Designing a nanobody against a MoaD/ThiS family protein

The target is a MoaD/ThiS family protein from Nitrososphaerota, or possibly one domain of it.

Target sequence: MRVSLRFIPGSAAKLLGFSSLEVLDLPDRSSYGSLVKLLDERFKASSGSSGESILDHFMLLIGGEPILKKLDQEIDPREEVKVIMLALGG

Starting nanobody: QVQLVETGGGLVQTGGSLRLSCKASGRTSDIFAIGWFRQAPGKERDFVAKIYWESDYGTYADSVKGRFTISRDNASNMVYLLMNNLKPEDTAVYYCAARTLGGSSGTTTAAWAYWGQGTQVTVSS

Computed backbone of the complex, before any changes:
């Protein structure tokens, strides 16, 4: 299955080595939790810190709802995942 | 403001288990994540585990992964750290901490605004 990620701002995609609109291939019927784990593996390689998560730095939205509420749900490949950079320190 | 109180520390033999509890009170709607840190004598506070307030998603330091489990109880504003297969190097004061939303690292003490008083965990040989 294919999942579309849109980074906001688009330049934030560089933290993961992605383009500002990135398409990822995942196993069929993957959950949103599996997507977060995949992103965390790439983010840990970039940050070098164990225990870090993309959720510490980005708000991920599907249809305007936070991904944190949908982690055990199957990915809908027709829904874009918006990856919104969180403000630093306020 | 957020207040945090840890309980459940104690003395345990190598290979044993303990469960730490953290009760959050006050403006708990402001919490983004609850974390556990530990501090051995003469060392800095080190990240152990964290859980996002709105979910059951937890992340762990490599040194505890597979042995420790963080969880939360929606009804009671409680966060738990189940520590299995304890080792002498796990001996430390364990602190519960709360983080509000912000674009800081989730594993350094600087990102965490509220702290409990700590509970001692001692693992004997």
């Amino acid at each position: 299955m294919r999942v579309s990620l849109r980074f906001i701002p688009g330049s934030a995609a560089k933290l993961l080595g992605f383009s500002s609109l990135e398409v990822l291939d995942l196993p069929d019927r993957s959950s949103y939790g599996s997507l977060v784990k995949l992103l965390d593996e790439r983010f840990k390689a970039s940050s070098g810190s164990s225990g870090e998560s993309i959720l510490d730095h980005f708000m991920l939205l599907i249809g305007g709802e936070p991904i944190l509420k949908k982690l055990d749900q199957e990915i809908d490949p027709r829904e874009e995942v918006k990856v919104i950079m969180l403000a630093l320190g306020g | 403001q957020v207040q945090l109180v840890e309980t459940g520390g104690g003395l345990v033999q190598t290979g044993g288990s303990l469960r730490l509890s953290c009760k959050a009170s006050g403006r708990t709607s402001d919490i983004f994540a609850i974390g556990w840190f530990r501090q051995a004598p003469g060392k800095e506070r080190d990240f152990v585990a964290k859980i996002y307030w709105e979910s059951d998603y937890g992340t762990y330091a490599d040194s505890v992964k597979g042995r420790f489990t963080i969880s939360r109880d929606n009804a009671s504003n409680m966060v738990y750290l189940l520590m299995n297969n304890l080792k002498p190097e796990d001996t430390a004061v364990y602190y519960c901490a709360a983080r509000t939303l912000g674009g800081s690292s989730g594993t350094t003490t600087a990102a965490w605004a509220y702290w409990g008083q700590g509970t001692q965990v001692t693992v004997s040989s």

The site takes in the target's S49 to S53 loop, helical residues including V36, K37, D40, L55, D56, H57, L68 and K69, the strand residue M59, and loop residues L71 and L86 to G89. The nanobody initially meets it mainly through CDR2 and CDR3. Numbering is sequential along each chain, not by an antibody scheme.

All structures and binding outcomes here are computed, not measured. Mutations are always in the binder, and each variant is made from and compared with the incumbent, the best design so far.

1. Should E54L with T109A be a priority? The binder's E54, in CDR2, grazes target L68, while T109, in CDR3, has no steady contact. Yes: predicted binding rises, and this variant becomes the incumbent. L54 rests against target K69, and A109 makes no lasting contact. Leucine may suit the lysine's hydrocarbon stem, but the gain cannot be assigned to either mutation.

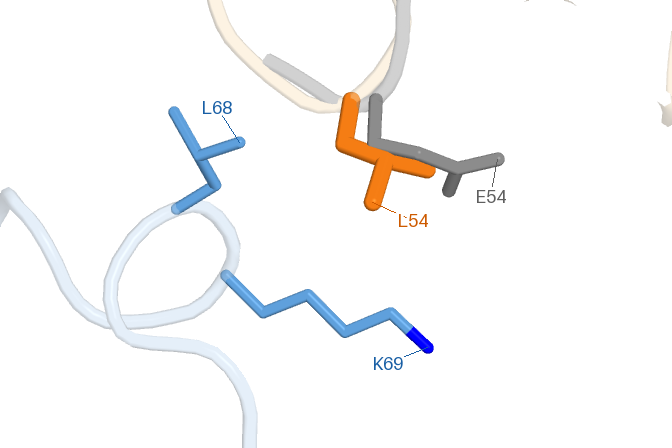
E54L is shown beside target L68 and K69, with the old side chain gray, the new one orange and target residues blue. Only one of the repeated predictions is pictured each time, with dashes for its possible hydrogen bonds; the text goes by what most predictions agree on, which may be fewer bonds.

2. Do S55G and T100G help the binder stick? Its S55, in CDR2, brushes target L68 and L71, and T100, in CDR3, has no stable partner. Yes, modelled binding improves, and both mutations are kept. The glycines' own contacts are unchanged, but binder F32 now packs against target L55 and L68, and binder L54 shifts from target K69 to L68. Some backbone hydrogen bonds go, yet the smaller residues may let the loops settle onto the leucines.

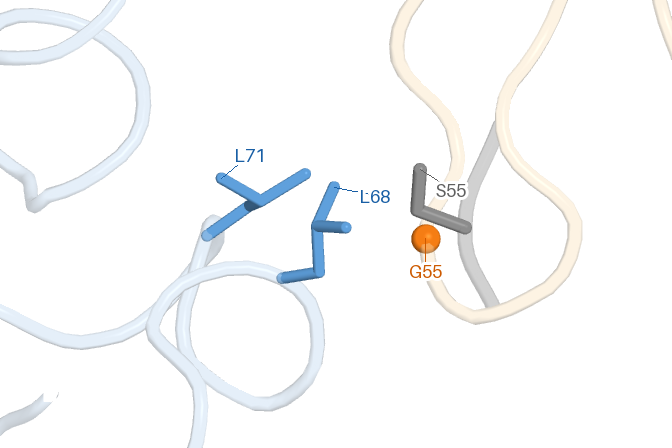
S55G is shown with target L68 and L71.

3. Weaker or stronger: the binder with D56F and L101V? Its D56, in CDR2, skims target L71, and L101, in CDR3, lies against target M59 and L86. Weaker, by prediction. F56 still only skims L71, while V101 keeps L86 but loses M59. Binder R99 also loses its salt bridge to target D56, though binder G103 gains backbone hydrogen bonds. Valine may be too short, but F56 could share the blame.

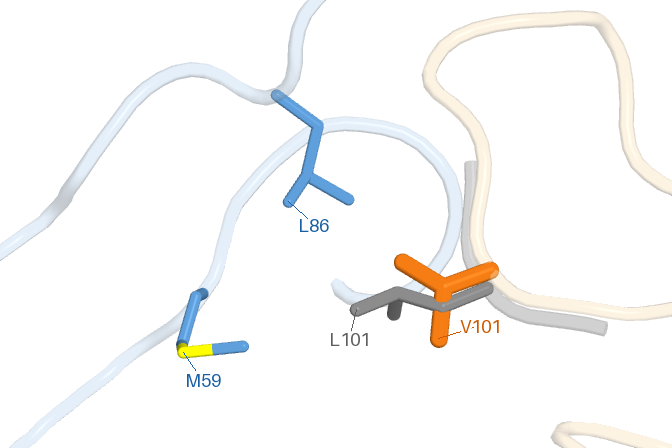
L101V is shown with target M59 and L86.

4. Does L101F alone improve or worsen binding? The binder's leucine sits against target M59 and L86. It worsens predicted binding. F101 finds no steady contact, and binder F32 comes off target L55 and L68. Being hydrophobic is apparently not enough here: a rigid ring probably fits less well than leucine.

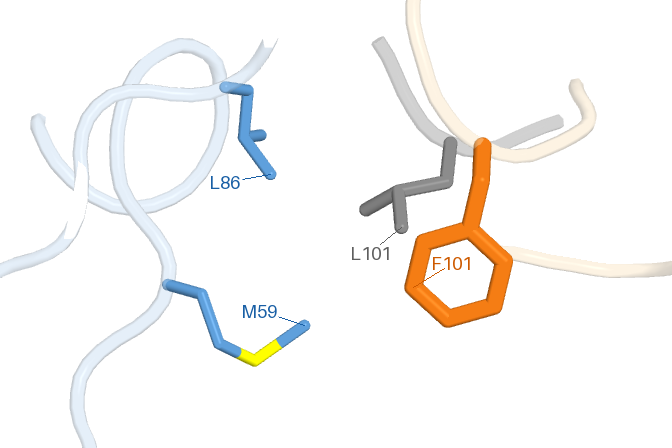
L101F is shown with target M59 and L86.

5. Is G55S with W112Y worth prioritizing? Binder G55 lightly touches target L68 and L71, while W112, in CDR3, has no lasting contact. No, computed binding falls. The new residues behave much like the old, but binder L54 leaves target L68, and binder Y57 stops packing against target D40. New CDR3 backbone hydrogen bonds do not compensate. Serine may nudge CDR2 out of place, though W112Y could also matter.

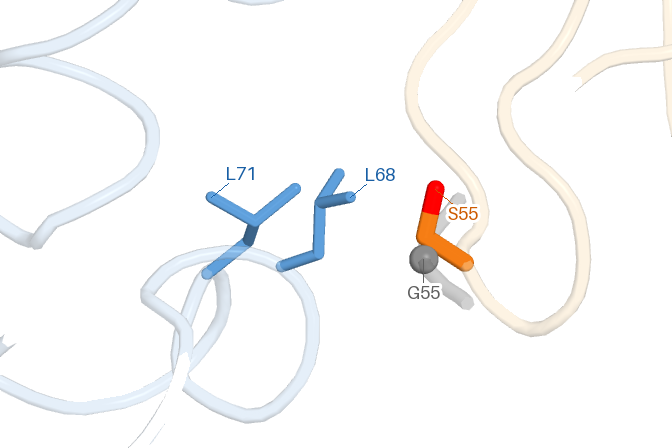
G55S is shown with target L68 and L71.

6. Would Y52H and R99T make the binder hold on better? Its Y52, in CDR2, packs against target L55, D56 and L68 and hydrogen-bonds to that aspartate, with which R99, in CDR3, forms a salt bridge. No, predicted binding is far worse. The variant cannot be placed reliably, so its contacts are unknown. Removing both of these partners of target D56 is a plausible cause.

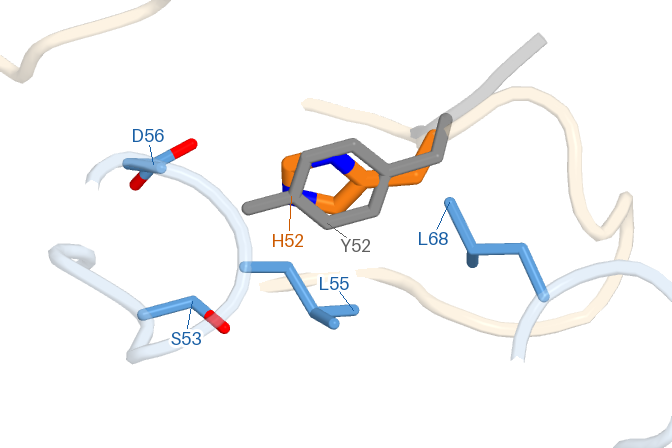
Y52H is shown with target S53, L55, D56 and L68, with the variant overlaid on the earlier design's pose.

7. Is the binder weaker or stronger with F32S and G106H? Its F32, in CDR1, covers target L55 and L68, and the backbone of G106, in CDR3, hydrogen-bonds to target E52. Much weaker, in the model. S32 has no steady contact, and H106 merely grazes target E52 and H57, without the hydrogen bond. Binder L101 also lets go of target M59 and L86. Lost hydrophobic cover and a crowded CDR3 may both contribute.

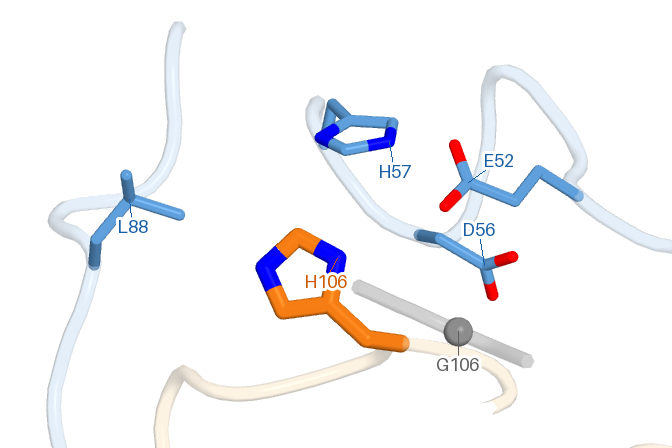
G106H is shown with target E52, D56, H57 and L88.

8. What do Y52H and L101T do to binding? Binder Y52 contacts target L55, D56 and L68, and L101 contacts target M59 and L86. They are predicted to worsen it greatly. H52 keeps the target leucines but loses D56, T101 makes no stable contact, and binder F32 slips off the leucines. Histidine probably lacks tyrosine's reach, and threonine is small and polar for a hydrophobic patch.

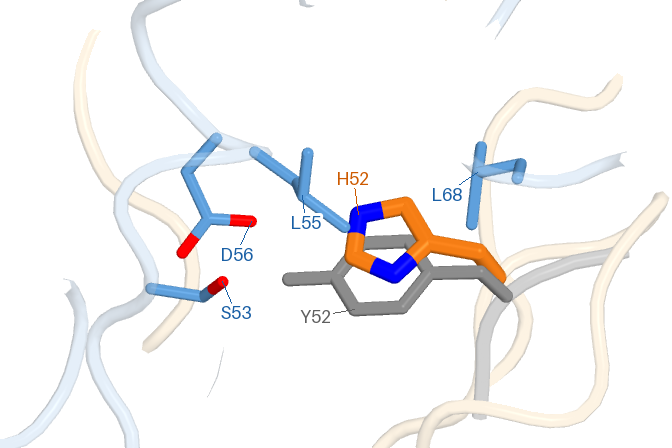
Y52H is shown with target S53, L55, D56 and L68.

9. Should G55E with D56K be made first? In the binder, G55 brushes target L68 and L71, and D56 brushes L71. No, expected binding drops sharply. No dependable pose emerges. Long, charged side chains may be hard to accommodate beside these leucines, or CDR2 may need the backbone freedom of glycine.

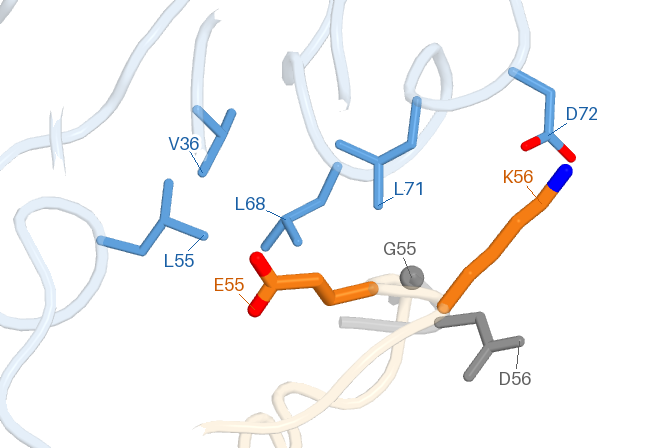
G55E and D56K are shown near target V36, L55, L68, L71 and D72, with the variant overlaid on the earlier design's pose.

10. Does D30S make the binder stick better? Its D30, in CDR1, has no steady contact with the target. No, predicted binding stays roughly where it was, and the incumbent stands. S30 has no such contact either, so the lost charge probably lies too far from the target to matter.

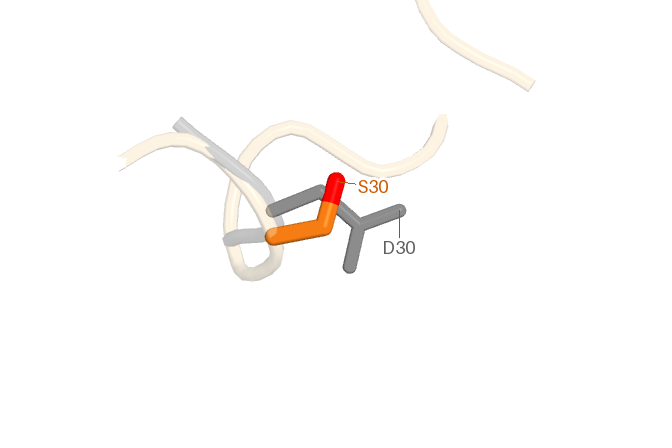
D30S is shown, with no target residue near enough to draw.

11. Weaker or stronger with G55P and S105G? Binder G55 sits at the edge of target L68 and L71, and S105, in CDR3, hydrogen-bonds to target E52. Far weaker, as computed. The binding pose is too uncertain to read. Proline restricts a backbone that glycine left free, and G105 has no hydroxyl to offer the glutamate; either could be responsible.

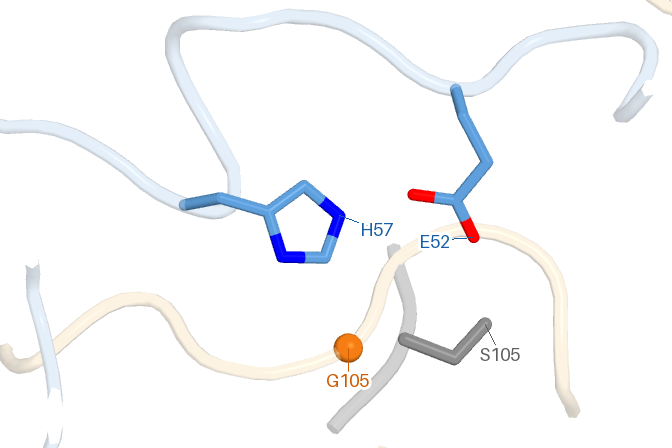
S105G is shown with target E52 and H57, with the variant overlaid on the earlier design's pose.

12. Does G58P improve or worsen binding? The binder's G58, in CDR2, makes no lasting target contact. It improves predicted binding and joins the incumbent. P58 makes none either, but binder L54 adds target K69 to its packing, while binder Y60 loses a backbone hydrogen bond to target G51. The contacts explain little; proline may stiffen CDR2 in a useful shape.

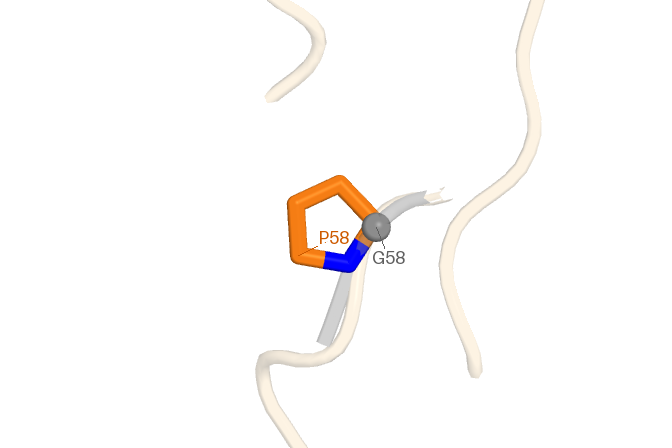
G58P is shown, with no target residue close enough to appear.

13. Do L54M and Y57E deserve priority? Binder L54 rests on target L68 and K69. Binder Y57, also in CDR2, lies against target V36, K37, D40 and L55 and hydrogen-bonds to D40. No, modelled binding falls steeply. There is no trustworthy pose. Glutamate would remove the ring and bring a negative charge near target D40, a likely problem, although methionine's share is unknown.

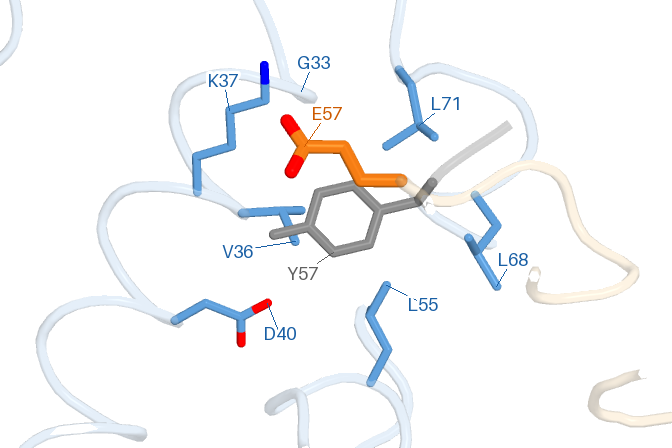
Y57E is shown with target residues including V36, K37, D40 and L55, with the variant overlaid on the earlier design's pose.

14. Will G106A give a better grip? Binder G106 hydrogen-bonds through its backbone to target E52. No, predicted binding hardly moves, so the mutation is not kept. A106 retains that bond and packs against target D56. Binder G103 and S104 gain hydrogen bonds to the target backbone at A87 and G89, while binder R99 loses its salt bridge. A methyl group seems to fit, and these changes may cancel out.

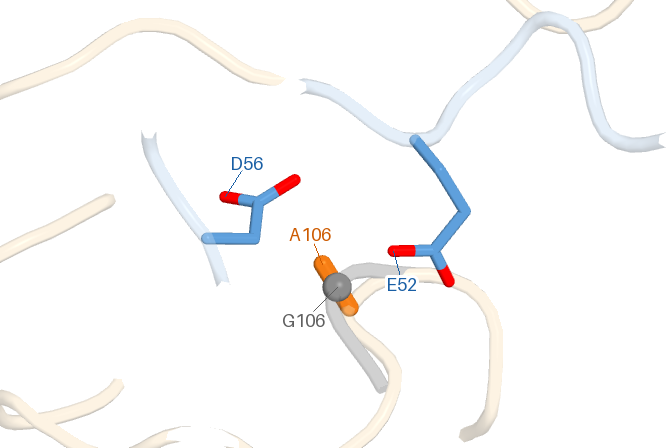
G106A is shown with target E52 and D56.

15. Is a binder carrying G55R and D56N weaker or stronger? Its G55 just reaches target L68 and L71, and its D56 just reaches L71. It is predicted to be much weaker. R55 packs against target L68 and K69 and hydrogen-bonds to their backbone, while N56 has no steady contact. Binder L54 loses target K69, and binder Y57 stops packing on target D40. Arginine may win its contacts by displacing its neighbours, though it is not tested alone.

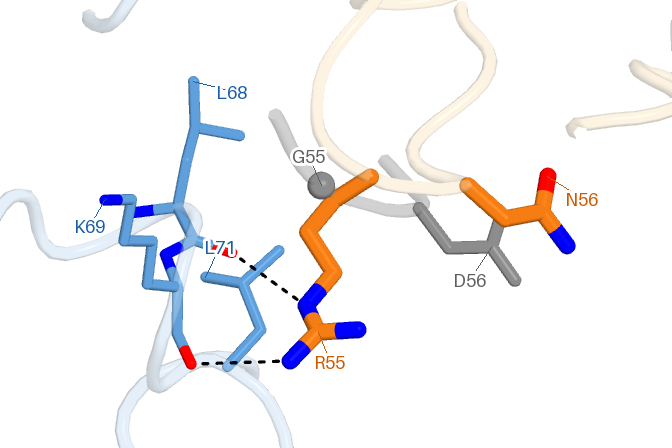
G55R and D56N are shown with target L68, K69 and L71.

16. Do Y57F and T107E help or hurt? Binder Y57 contacts target V36, K37 and L55 and hydrogen-bonds to D40, while T107, in CDR3, packs against target G51 and E52 and hydrogen-bonds to E52. They hurt, according to the prediction. F57 keeps most of the packing and adds target L71, but loses D40. E107 hydrogen-bonds to target S49 and the backbone of G51 and E52, and binder F32 leaves target L55. The missing tyrosine hydroxyl, or a new acid beside target E52, could explain the decline.

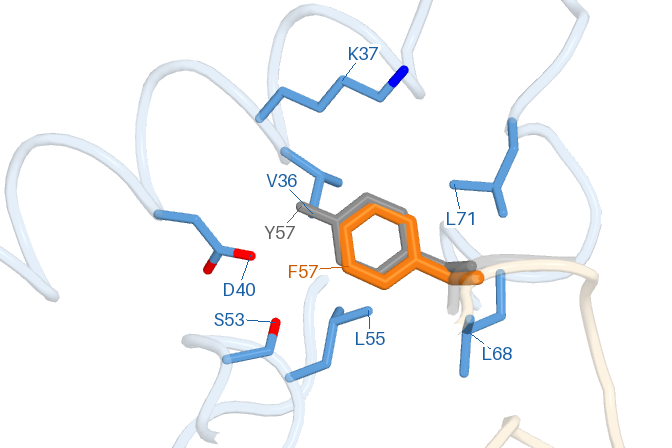
Y57F is shown with target residues including V36, K37, D40, L55 and L71.

17. Should F32Y with Y52L go to the front of the queue? Binder F32 and Y52 both lie on target L55 and L68, and Y52 also packs against and hydrogen-bonds to target D56. No, computed binding falls a long way. Y32 keeps L68 but trades packing on L55 for a hydrogen bond to its backbone. L52 keeps the leucines and loses D56, and binder Y57 leaves target K37. The new bond apparently cannot offset these losses.

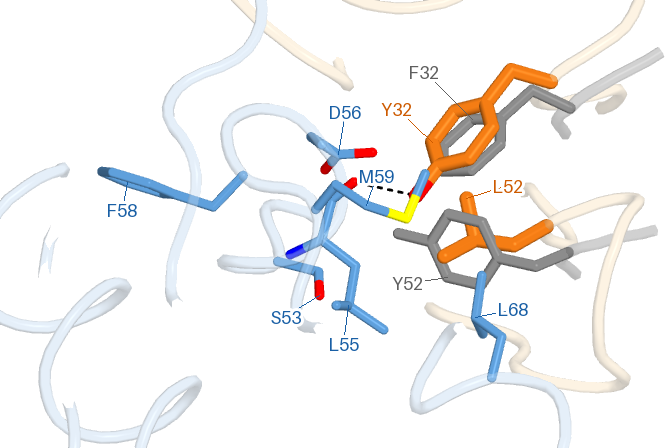
Y52L and F32Y are shown with target residues including L55, D56 and L68.

18. Does Y52I on its own help the binder stick? Binder Y52 spans target L55, L68 and D56, hydrogen-bonding to the last. No, it makes predicted binding worse. I52 reaches only the leucines, binder F32 loses target L68, and binder L101 loses target M59. This single mutation suggests that hydrophobic packing cannot replace a ring that also delivers a hydroxyl to target D56.

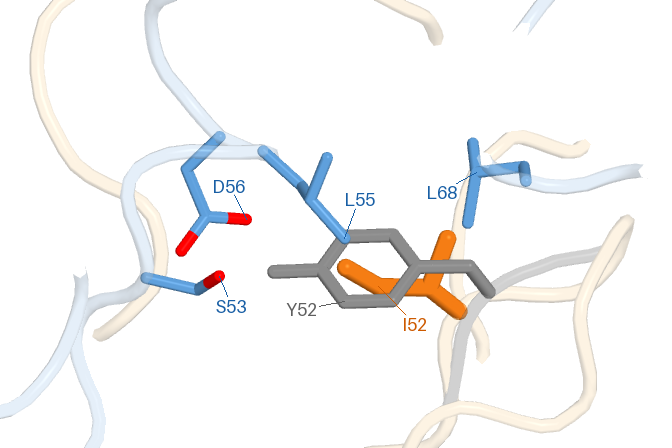
Y52I is shown with target S53, L55, D56 and L68.

19. Weaker or stronger with L54E, which restores the starting residue? Binder L54 packs against target L68 and K69. Neither: predicted binding is about the same, and the incumbent stays. E54 gives up L68 but still lies against K69, whose positive charge may suit it. Leucine is therefore not essential in this background, which cautions against crediting it with the first variant's gain.

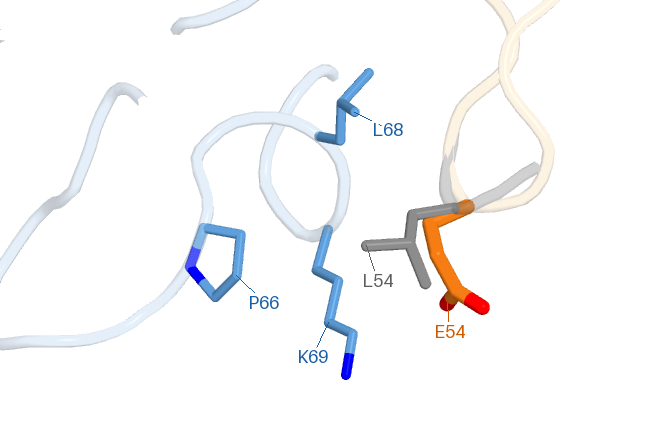
L54E is shown with target P66, L68 and K69.

The best design overall is variant 12, carrying E54L, S55G, G58P, T100G and T109A. It is predicted to bind far better than the starting nanobody, with a confidently modelled interface.

Final sequence: QVQLVETGGGLVQTGGSLRLSCKASGRTSDIFAIGWFRQAPGKERDFVAKIYWLGDYPTYADSVKGRFTISRDNASNMVYLLMNNLKPEDTAVYYCAARGLGGSSGTTAAAWAYWGQGTQVTVSS

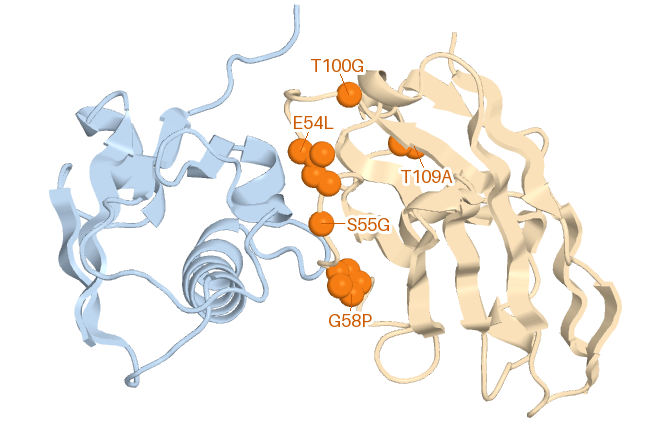
The final complex is shown with the target pale blue, the binder pale orange and side chains that differ from the start as orange spheres.

What does this target want from a binder? The predictions favor hydrophobic cover for target L55 and L68, supplied by binder F32 and Y52, with the tyrosine hydroxyl reaching target D56. Binder K50 and R99 form salt bridges to that aspartate, though the R99 bridge can disappear without a net predicted cost. Leucine at binder position 101 suits target M59 and L86. Tyrosine at binder position 57 and the small binder residues S105, G106 and T107 suit target D40 and E52 respectively, though that evidence comes mostly from paired mutations.

The models also favor proline at binder position 58 and, less directly, glycine at 55, probably for loop shape. The binder tolerates serine at 30, glutamate at 54 and alanine at 106. The predictions argue against replacing its Y52 or L101, and raise doubts about polar groups at 32, larger residues at 55 and an acid at 57. New contacts are worth little in these models when they cost existing packing.